The target is a PadR family DNA-binding transcriptional regulator from Clostridium gasigenes: MSKEAIQFLPLTETTYLILCSLSRPLHGYGIMQQVSDVTEGRILLAPGTLYGALSKLSKDNLISTVSSVMNEDKKKNYILSTLGSEVVKLELVRLEKLLRESKILLGVNESE

The starting binder was a nanobody of 121 residues: EVQLVESGGGLVQPGGSLTLSCAASGSTISIYDMAWYRQAPGKKRELVAGIDTDGRTIYMDSVKGRFTISRDNAKNSVYLQMNSLRAEDTAVYYCTAIEGEEGGGAGKPYWGQGTLVTVSS

Predicted starting complex, target first:
Amino acid sequence: MSKEAIQFLPLTETTYLILCSLSRPLHGYGIMQQVSDVTEGRILLAPGTLYGALSKLSKDNLISTVSSVMNEDKKKNYILSTLGSEVVKLELVRLEKLLRESKILLGVNESE
Amino acid sequence: EVQLVESGGGLVQPGGSLTLSCAASGSTISIYDMAWYRQAPGKKRELVAGIDTDGRTIYMDSVKGRFTISRDNAKNSVYLQMNSLRAEDTAVYYCTAIEGEEGGGAGKPYWGQGTLVTVSS
Repeated sequence: MSKEAIQFLPLTETTYLILCSLSRPLHGYGIMQQVSDVTEGRILLAPGTLYGALSKLSKDNLISTVSSVMNEDKKKNYILSTLGSEVVKLELVRLEKLLRESKILLGVNESE
Repeated sequence: EVQLVESGGGLVQPGGSLTLSCAASGSTISIYDMAWYRQAPGKKRELVAGIDTDGRTIYMDSVKGRFTISRDNAKNSVYLQMNSLRAEDTAVYYCTAIEGEEGGGAGKPYWGQGTLVTVSS
């Protein structure tokens, strides 16, 4: 389990944010909006980029699809798989560690 | 590097129609995914519609069936046809160009300056 998840690291920022947004079910518009909101517009997911990423993540078993019955469009919702959840958790730890290490190298001492 | 200029905004009655245009220069839009965002005073910026380089579209639920995004690569322009306008559609509308990279690469967005749409009721 952890061995399989480690092989996906590191993630690109875009892939990581997409996965983070899928801790609960979302459809494509919801993912695009949430990433835009969280990054305050720094990252905008284009439709082609989004659906290319979702296809790859599904193929890699990091996300699953679920049906939405609340929307007349019958849009696919996506959600993290068990493996995807593990990958996100490991990437978070990796990024926290990297941040700490870079502060040491730059001479920036913690809690500032 | 692409520069974007929106036009076509204005005052319109509920139920009316407007066509927004986004003229690009400095680069061809054929290599960009394009989108329209809007922002009303005191609200967060929200995605209205997007169109990829292959013409695949996505819409926010509240505008689906009323708004149509299109692109004309030969004229280096993107359009938003807005029909059946409602007071809730009042906002500044922004055109954006995003490098569409397969595989989840981060594309830097390019923004226009915005065009105001006011739907008076």

Every structure and outcome described here was computed, not measured. Residues are numbered sequentially along each chain, without an antibody numbering scheme.

The site centred on the target loop from G41 to A46 and the start of the next helix, at P47, G48 and T49. Binder residues Y37, T96, I98, P109 and W111 gathered around target L44, while binder L47 and I58 lay against target Y29 and M32. Binder K44 and D61 formed salt bridges with target D37 and K75, respectively.

## Round 1: I98->V and G105->E

Following I98->V and G105->E in CDR3, the complex was predicted to be far more stable. The smaller V98 kept isoleucine's contact with target L44 but gave up A46. Where glycine had only grazed target T14 and T49, E105 supplied a side chain that rested on T12.

The hydrogen bond to the target's G48 backbone also passed from binder D33 to D52, and binder R56 settled against target P47. Neither substitution was tested alone, and both were carried forward.

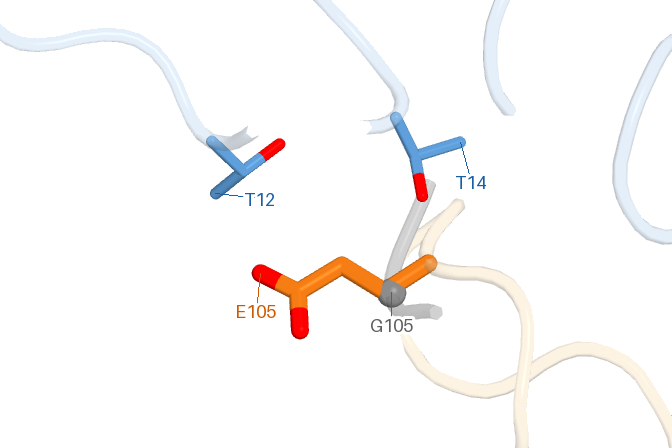
G105->E beside target T12 and T14, with the old side chain gray, the new one orange and target residues blue. Only one of the repeated predictions is pictured each time, with dashes for its possible hydrogen bonds; the text goes by what most predictions agree on, which may be fewer bonds.

## Round 2: R56->K and E105->R

Against the target, R56->K with E105->R made for a worse predicted binder than the best design so far. Lysine preserved the positive charge and the contact with target P47, but R105 only brushed T12 and T14. Trading glutamate for a longer, oppositely charged side chain may have spoiled the fit at these threonines. The pair was dropped.

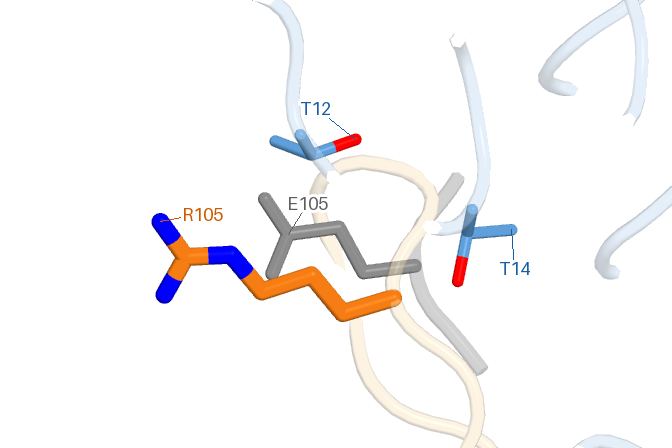
E105->R beside target T12 and T14.

## Round 3: R56->K and A106->I

The computed binding verdict on R56->K with A106->I was roughly steady. K56 again lay against target P47. Binder A106 had made a backbone hydrogen bond to target T14, whereas I106 skimmed T14, I43, L44, L45 and T49. The added hydrophobic bulk apparently found no snug pocket, and neither change was kept.

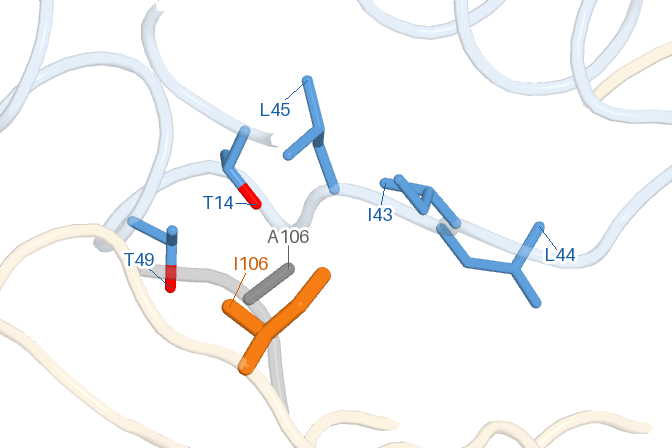
A106->I among target T14, I43, L44, L45 and T49.

## Round 4: D52->S and T96->I

After D52->S and T96->I, the modelled complex was far less stable. I96 touched target L44 as threonine had, but the shorter, neutral S52 lost the hydrogen bond to the target's G48 backbone, which reverted to binder D33. Binder K44 also lost its salt bridge to target D37, and binder R56 its packing against P47. These losses plausibly added up, and the pair was discarded.

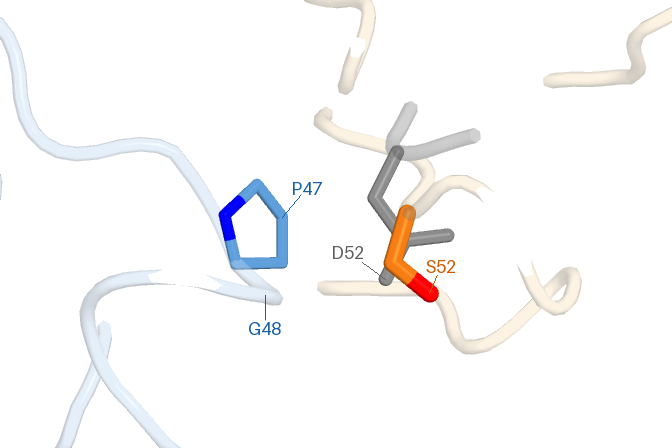
D52->S beside target P47 and G48.

## Round 5: D33->Y and I58->V

D33->Y in CDR1 and I58->V in CDR2 made for a better predicted binder. Aspartate had rested on target A46 alone, while tyrosine spread across L45, A46 and P47, a nonpolar stretch that should suit an aromatic ring. V58 retained target Y29 and M32 but released P47. The ring's wider coverage may have outweighed that loss, and both substitutions joined the best design so far.

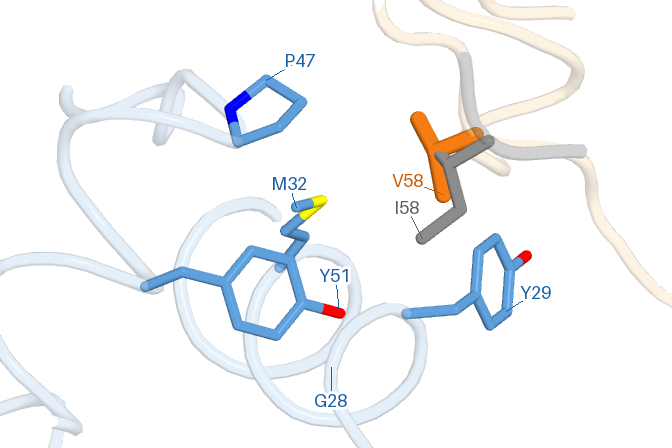
I58->V with target G28, Y29, M32, P47 and Y51.

## Round 6: Y33->L and G104->Y

With Y33->L and G104->Y in the binder, predicted binding worsened sharply. The nanobody docked differently, with L33 against target Y29 and Y51 instead of the L45 to P47 stretch. G104 had hardly reached target T12, whereas Y104 met S55, S58, T65 and Y78. These new contacts apparently did not make up for the original arrangement, and neither change was kept.

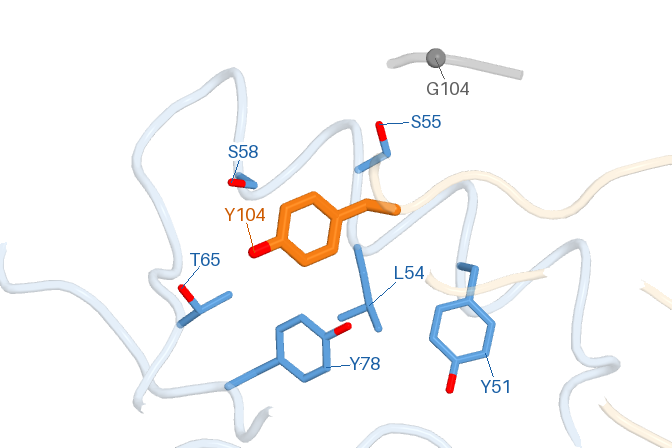
G104->Y near target S55, S58, T65 and Y78, with the old binder laid onto the new pose.

## Round 7: I31->T and K108->R

Following I31->T and K108->R, the complex was computed to be more stable. The first made CDR1 more polar, and the second conserved a positive charge in CDR3. Neither position had a lasting contact with the target before or after, so the contacts do not explain the gain. Both were carried forward.

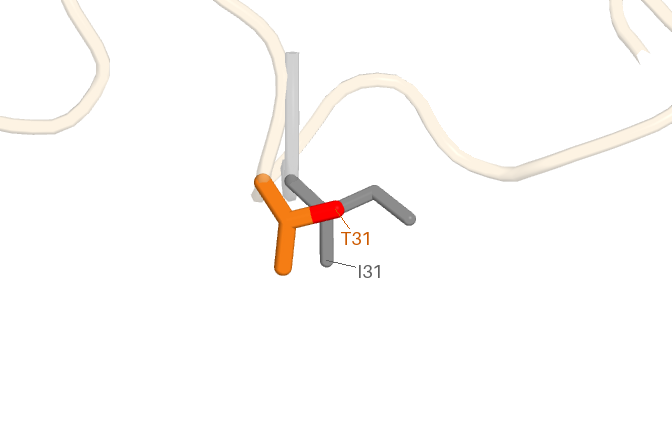
I31->T, with no target residue near enough to be drawn.

## Round 8: Y33->N and E105->G

Y33->N with E105->G made for a far worse modelled binder. N33 held only target A46, giving up L45 and P47. In the best design so far, E105 hydrogen-bonded to target T12 and T14, something its side chain's removal ended. Binder W111 also lost its hydrogen bond to the target's G41 backbone. Shrinking both residues probably weakened two separate patches, and the pair was dropped.

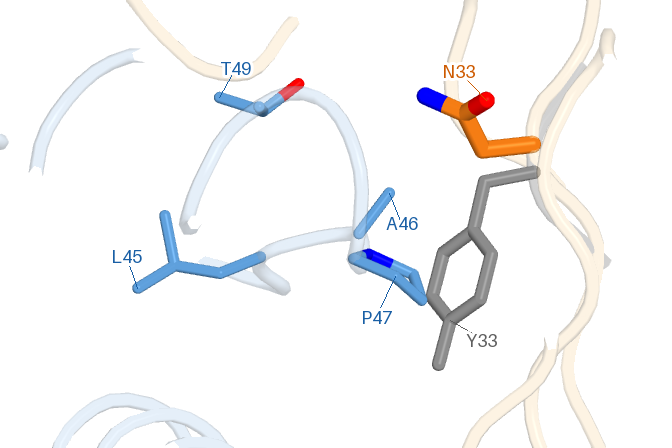
Y33->N beside target L45, A46, P47 and T49.

## Round 9: Y33->L and Y59->R

The verdict on Y33->L with Y59->R was a large fall in predicted binding. The nanobody shifted position, and L33 left the target's L45 to P47 stretch for Y51. Binder Y59 had grazed target Y29, while R59 hydrogen-bonded to Q33. Both variants carrying L33 had now docked differently, suggesting that leucine could not stand in for the flat ring. Neither substitution was retained.

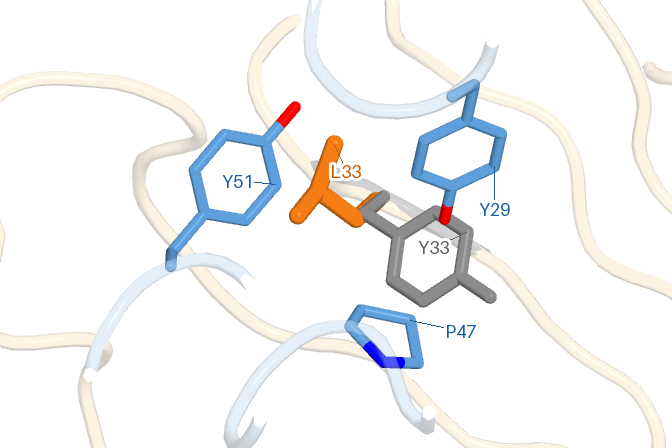
Y33->L with target Y29, P47 and Y51, the old binder overlaid on the new pose.

## Round 10: R56->V and V58->Y

After R56->V and V58->Y, the predicted complex was much less stable. V56 lost arginine's light contacts with the target, and Y58 sat on target P47 instead of Y29 and M32. Binder D52 lost both P47 and its hydrogen bond to G48, while Y33 lost L45, perhaps because the new ring crowded them. A new hydrogen bond from binder R45 to the target's E40 backbone did not compensate, and the pair was set aside.

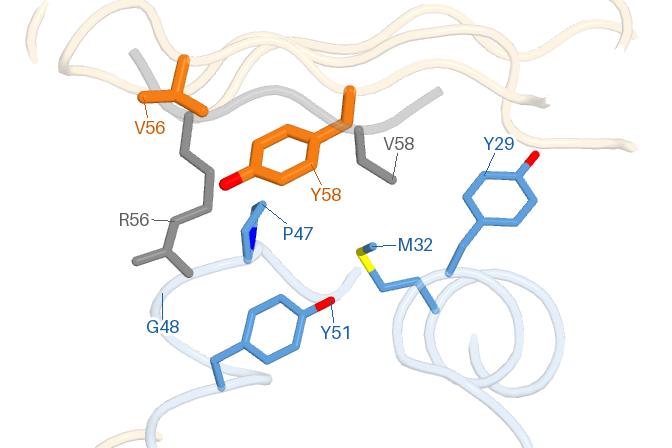
V58->Y and R56->V with target Y29, M32, P47, G48 and Y51.

## Round 11: D52->M and G104->Y

Against the target, D52->M with G104->Y made for a worse predicted binder. Methionine stayed against target P47 but could not replace aspartate's hydrogen bond to G48. Y104 reached target G52, A53 and K56, where glycine had only brushed T14 and T49, and binder E101 gained a backbone hydrogen bond with T49. However, binder V58 came away from target Y29 and M32, and Y33 from L45. The central losses seemingly mattered more, and neither change was kept.

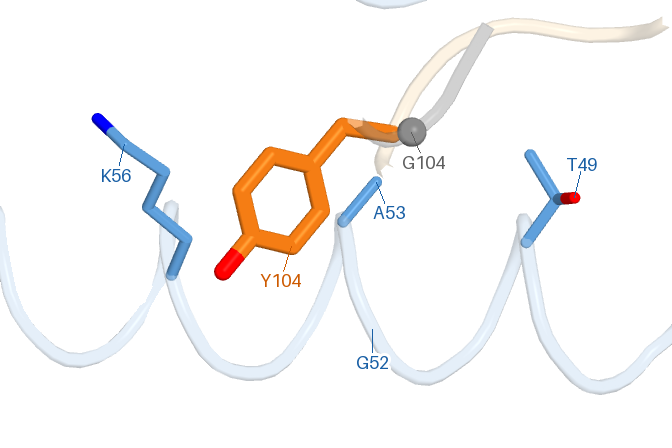
G104->Y beside target T49, G52, A53 and K56.

## Round 12: D52->A and P109->I

With D52->A and P109->I, computed binding worsened greatly. The nanobody could not be placed reliably, so its new contacts are unknown. Alanine removed the carboxylate that had bonded to target G48, and isoleucine replaced a rigid proline that had rested on target R42 and L44. Either could have contributed, and both were dropped.

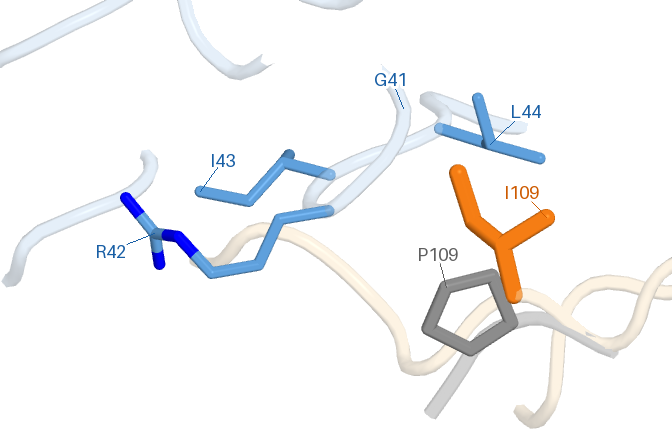
P109->I near target G41, R42, I43 and L44, with the variant laid onto the earlier design's pose.

## Round 13: D52->E and V98->Y

Following D52->E and V98->Y, the complex was expected to be far less stable. No trustworthy docking emerged. Glutamate kept the charge but may have been too long for the bond to target G48, while tyrosine may have been too large for valine's place beside target L44. The best design so far stood.

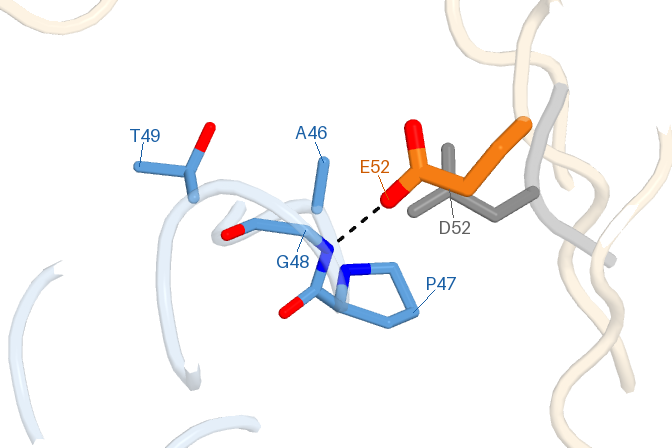
D52->E beside target A46, P47, G48 and T49.

## Round 14: D52->G and P109->A

D52->G with P109->A made for a much poorer predicted binder. G52 lost both the packing against target P47 and the hydrogen bond to G48. A109 still met target L44 but no longer R42. Both changes also allowed more backbone freedom, which may have added to the cost, and neither was kept.

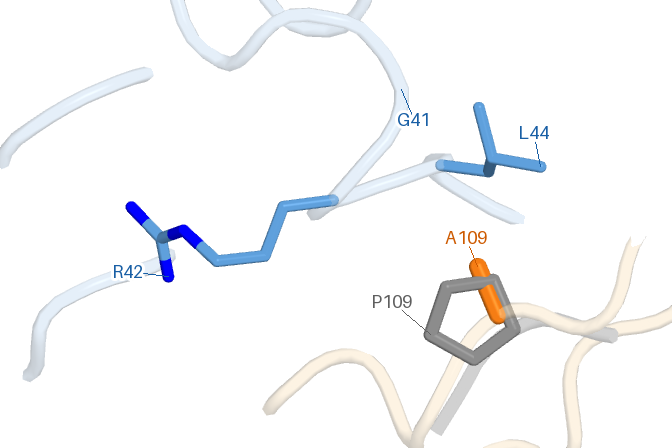
P109->A beside target G41, R42 and L44.

## Round 15: V98->W and G104->T

The computed verdict on V98->W with G104->T was far weaker binding. The binder's position was too uncertain to read contacts from. V98 had shared target L44 with several binder neighbours, probably leaving little room for tryptophan. G104 had scarcely touched the target, but threonine could have restricted the shape of CDR3. Both were discarded.

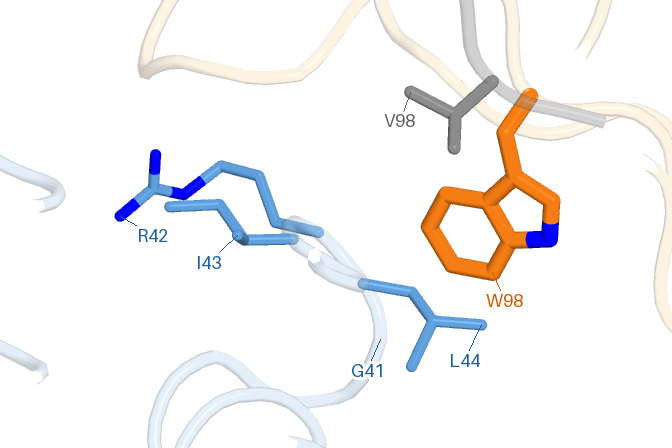
V98->W near target G41, R42, I43 and L44.

## Round 16: R56->I and V98->M

After R56->I and V98->M, the modelled complex was less stable. M98 kept the contact with target L44, and I56 brushed only P47, where arginine had also grazed G48 and Y51. Binder R45 and G104 even gained hydrogen bonds to target E40 and T14, respectively, so the contacts give no clear reason for the decline. The pair was not carried forward.

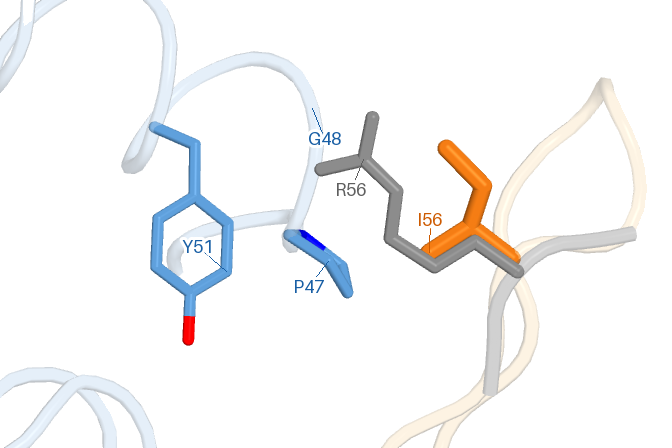
R56->I beside target P47, G48 and Y51.

## Round 17: Y33->H and E105->G

Y33->H with E105->G made for a far worse predicted binder, with no dependable placement on the target. The smaller, more polar histidine may have covered target L45 to P47 poorly, and glycine again removed the side chain that bonded to T12 and T14. As in round 8, the two effects could not be separated, and neither change was kept.

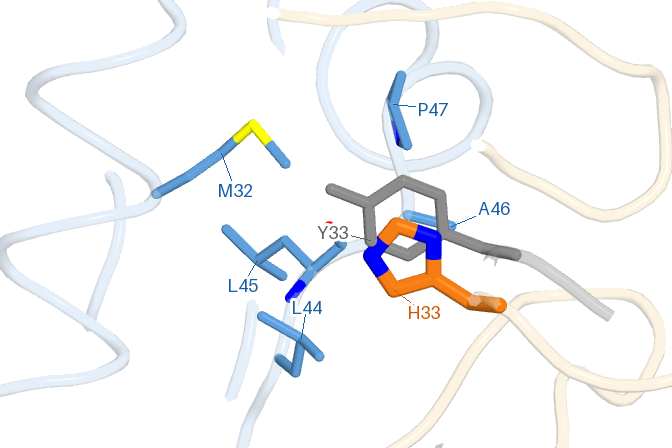
Y33->H with target M32, L44, L45, A46 and P47.

## The final design and its lessons

The best design overall came from round 7 and was predicted to bind far better than the start. It carried I31->T, D33->Y, I58->V, I98->V, G105->E and K108->R.

Its sequence was: EVQLVESGGGLVQPGGSLTLSCAASGSTISTYYMAWYRQAPGKKRELVAGIDTDGRTVYMDSVKGRFTISRDNAKNSVYLQMNSLRAEDTAVYYCTAVEGEEGGEAGRPYWGQGTLVTVSS

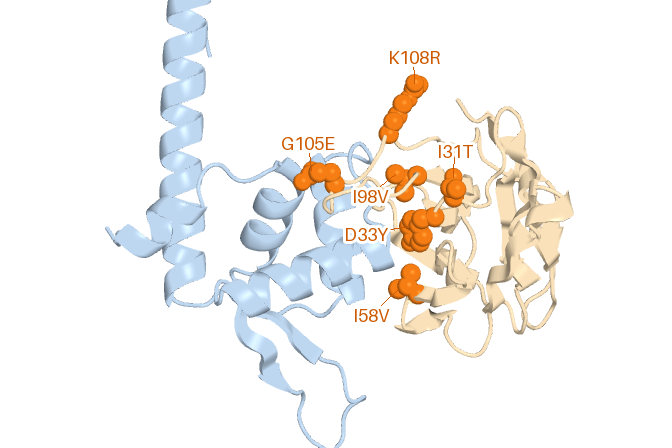
The final complex, with the target pale blue, the binder pale orange and side chains that differ from the start as orange spheres.

Because substitutions came in pairs, the preference at any one position is an inference. The predictions favor a close-fitting cluster of binder Y37, T96, V98, P109 and W111 around target L44, with a small hydrophobic residue at 98. They also favor tyrosine at binder position 33 across target L45 to P47, and a compact aliphatic residue at 58 that joins binder L47 on target Y29 and M32.

Among polar contacts, they favor aspartate at binder position 52 for the target's G48 backbone and glutamate at 105 for target T12 and T14, alongside the salt bridges of binder K44 and D61. They argue against replacing binder Y33, D52, E105 or P109, and against large side chains at 58, 98 or 104, even where these reach new parts of the target.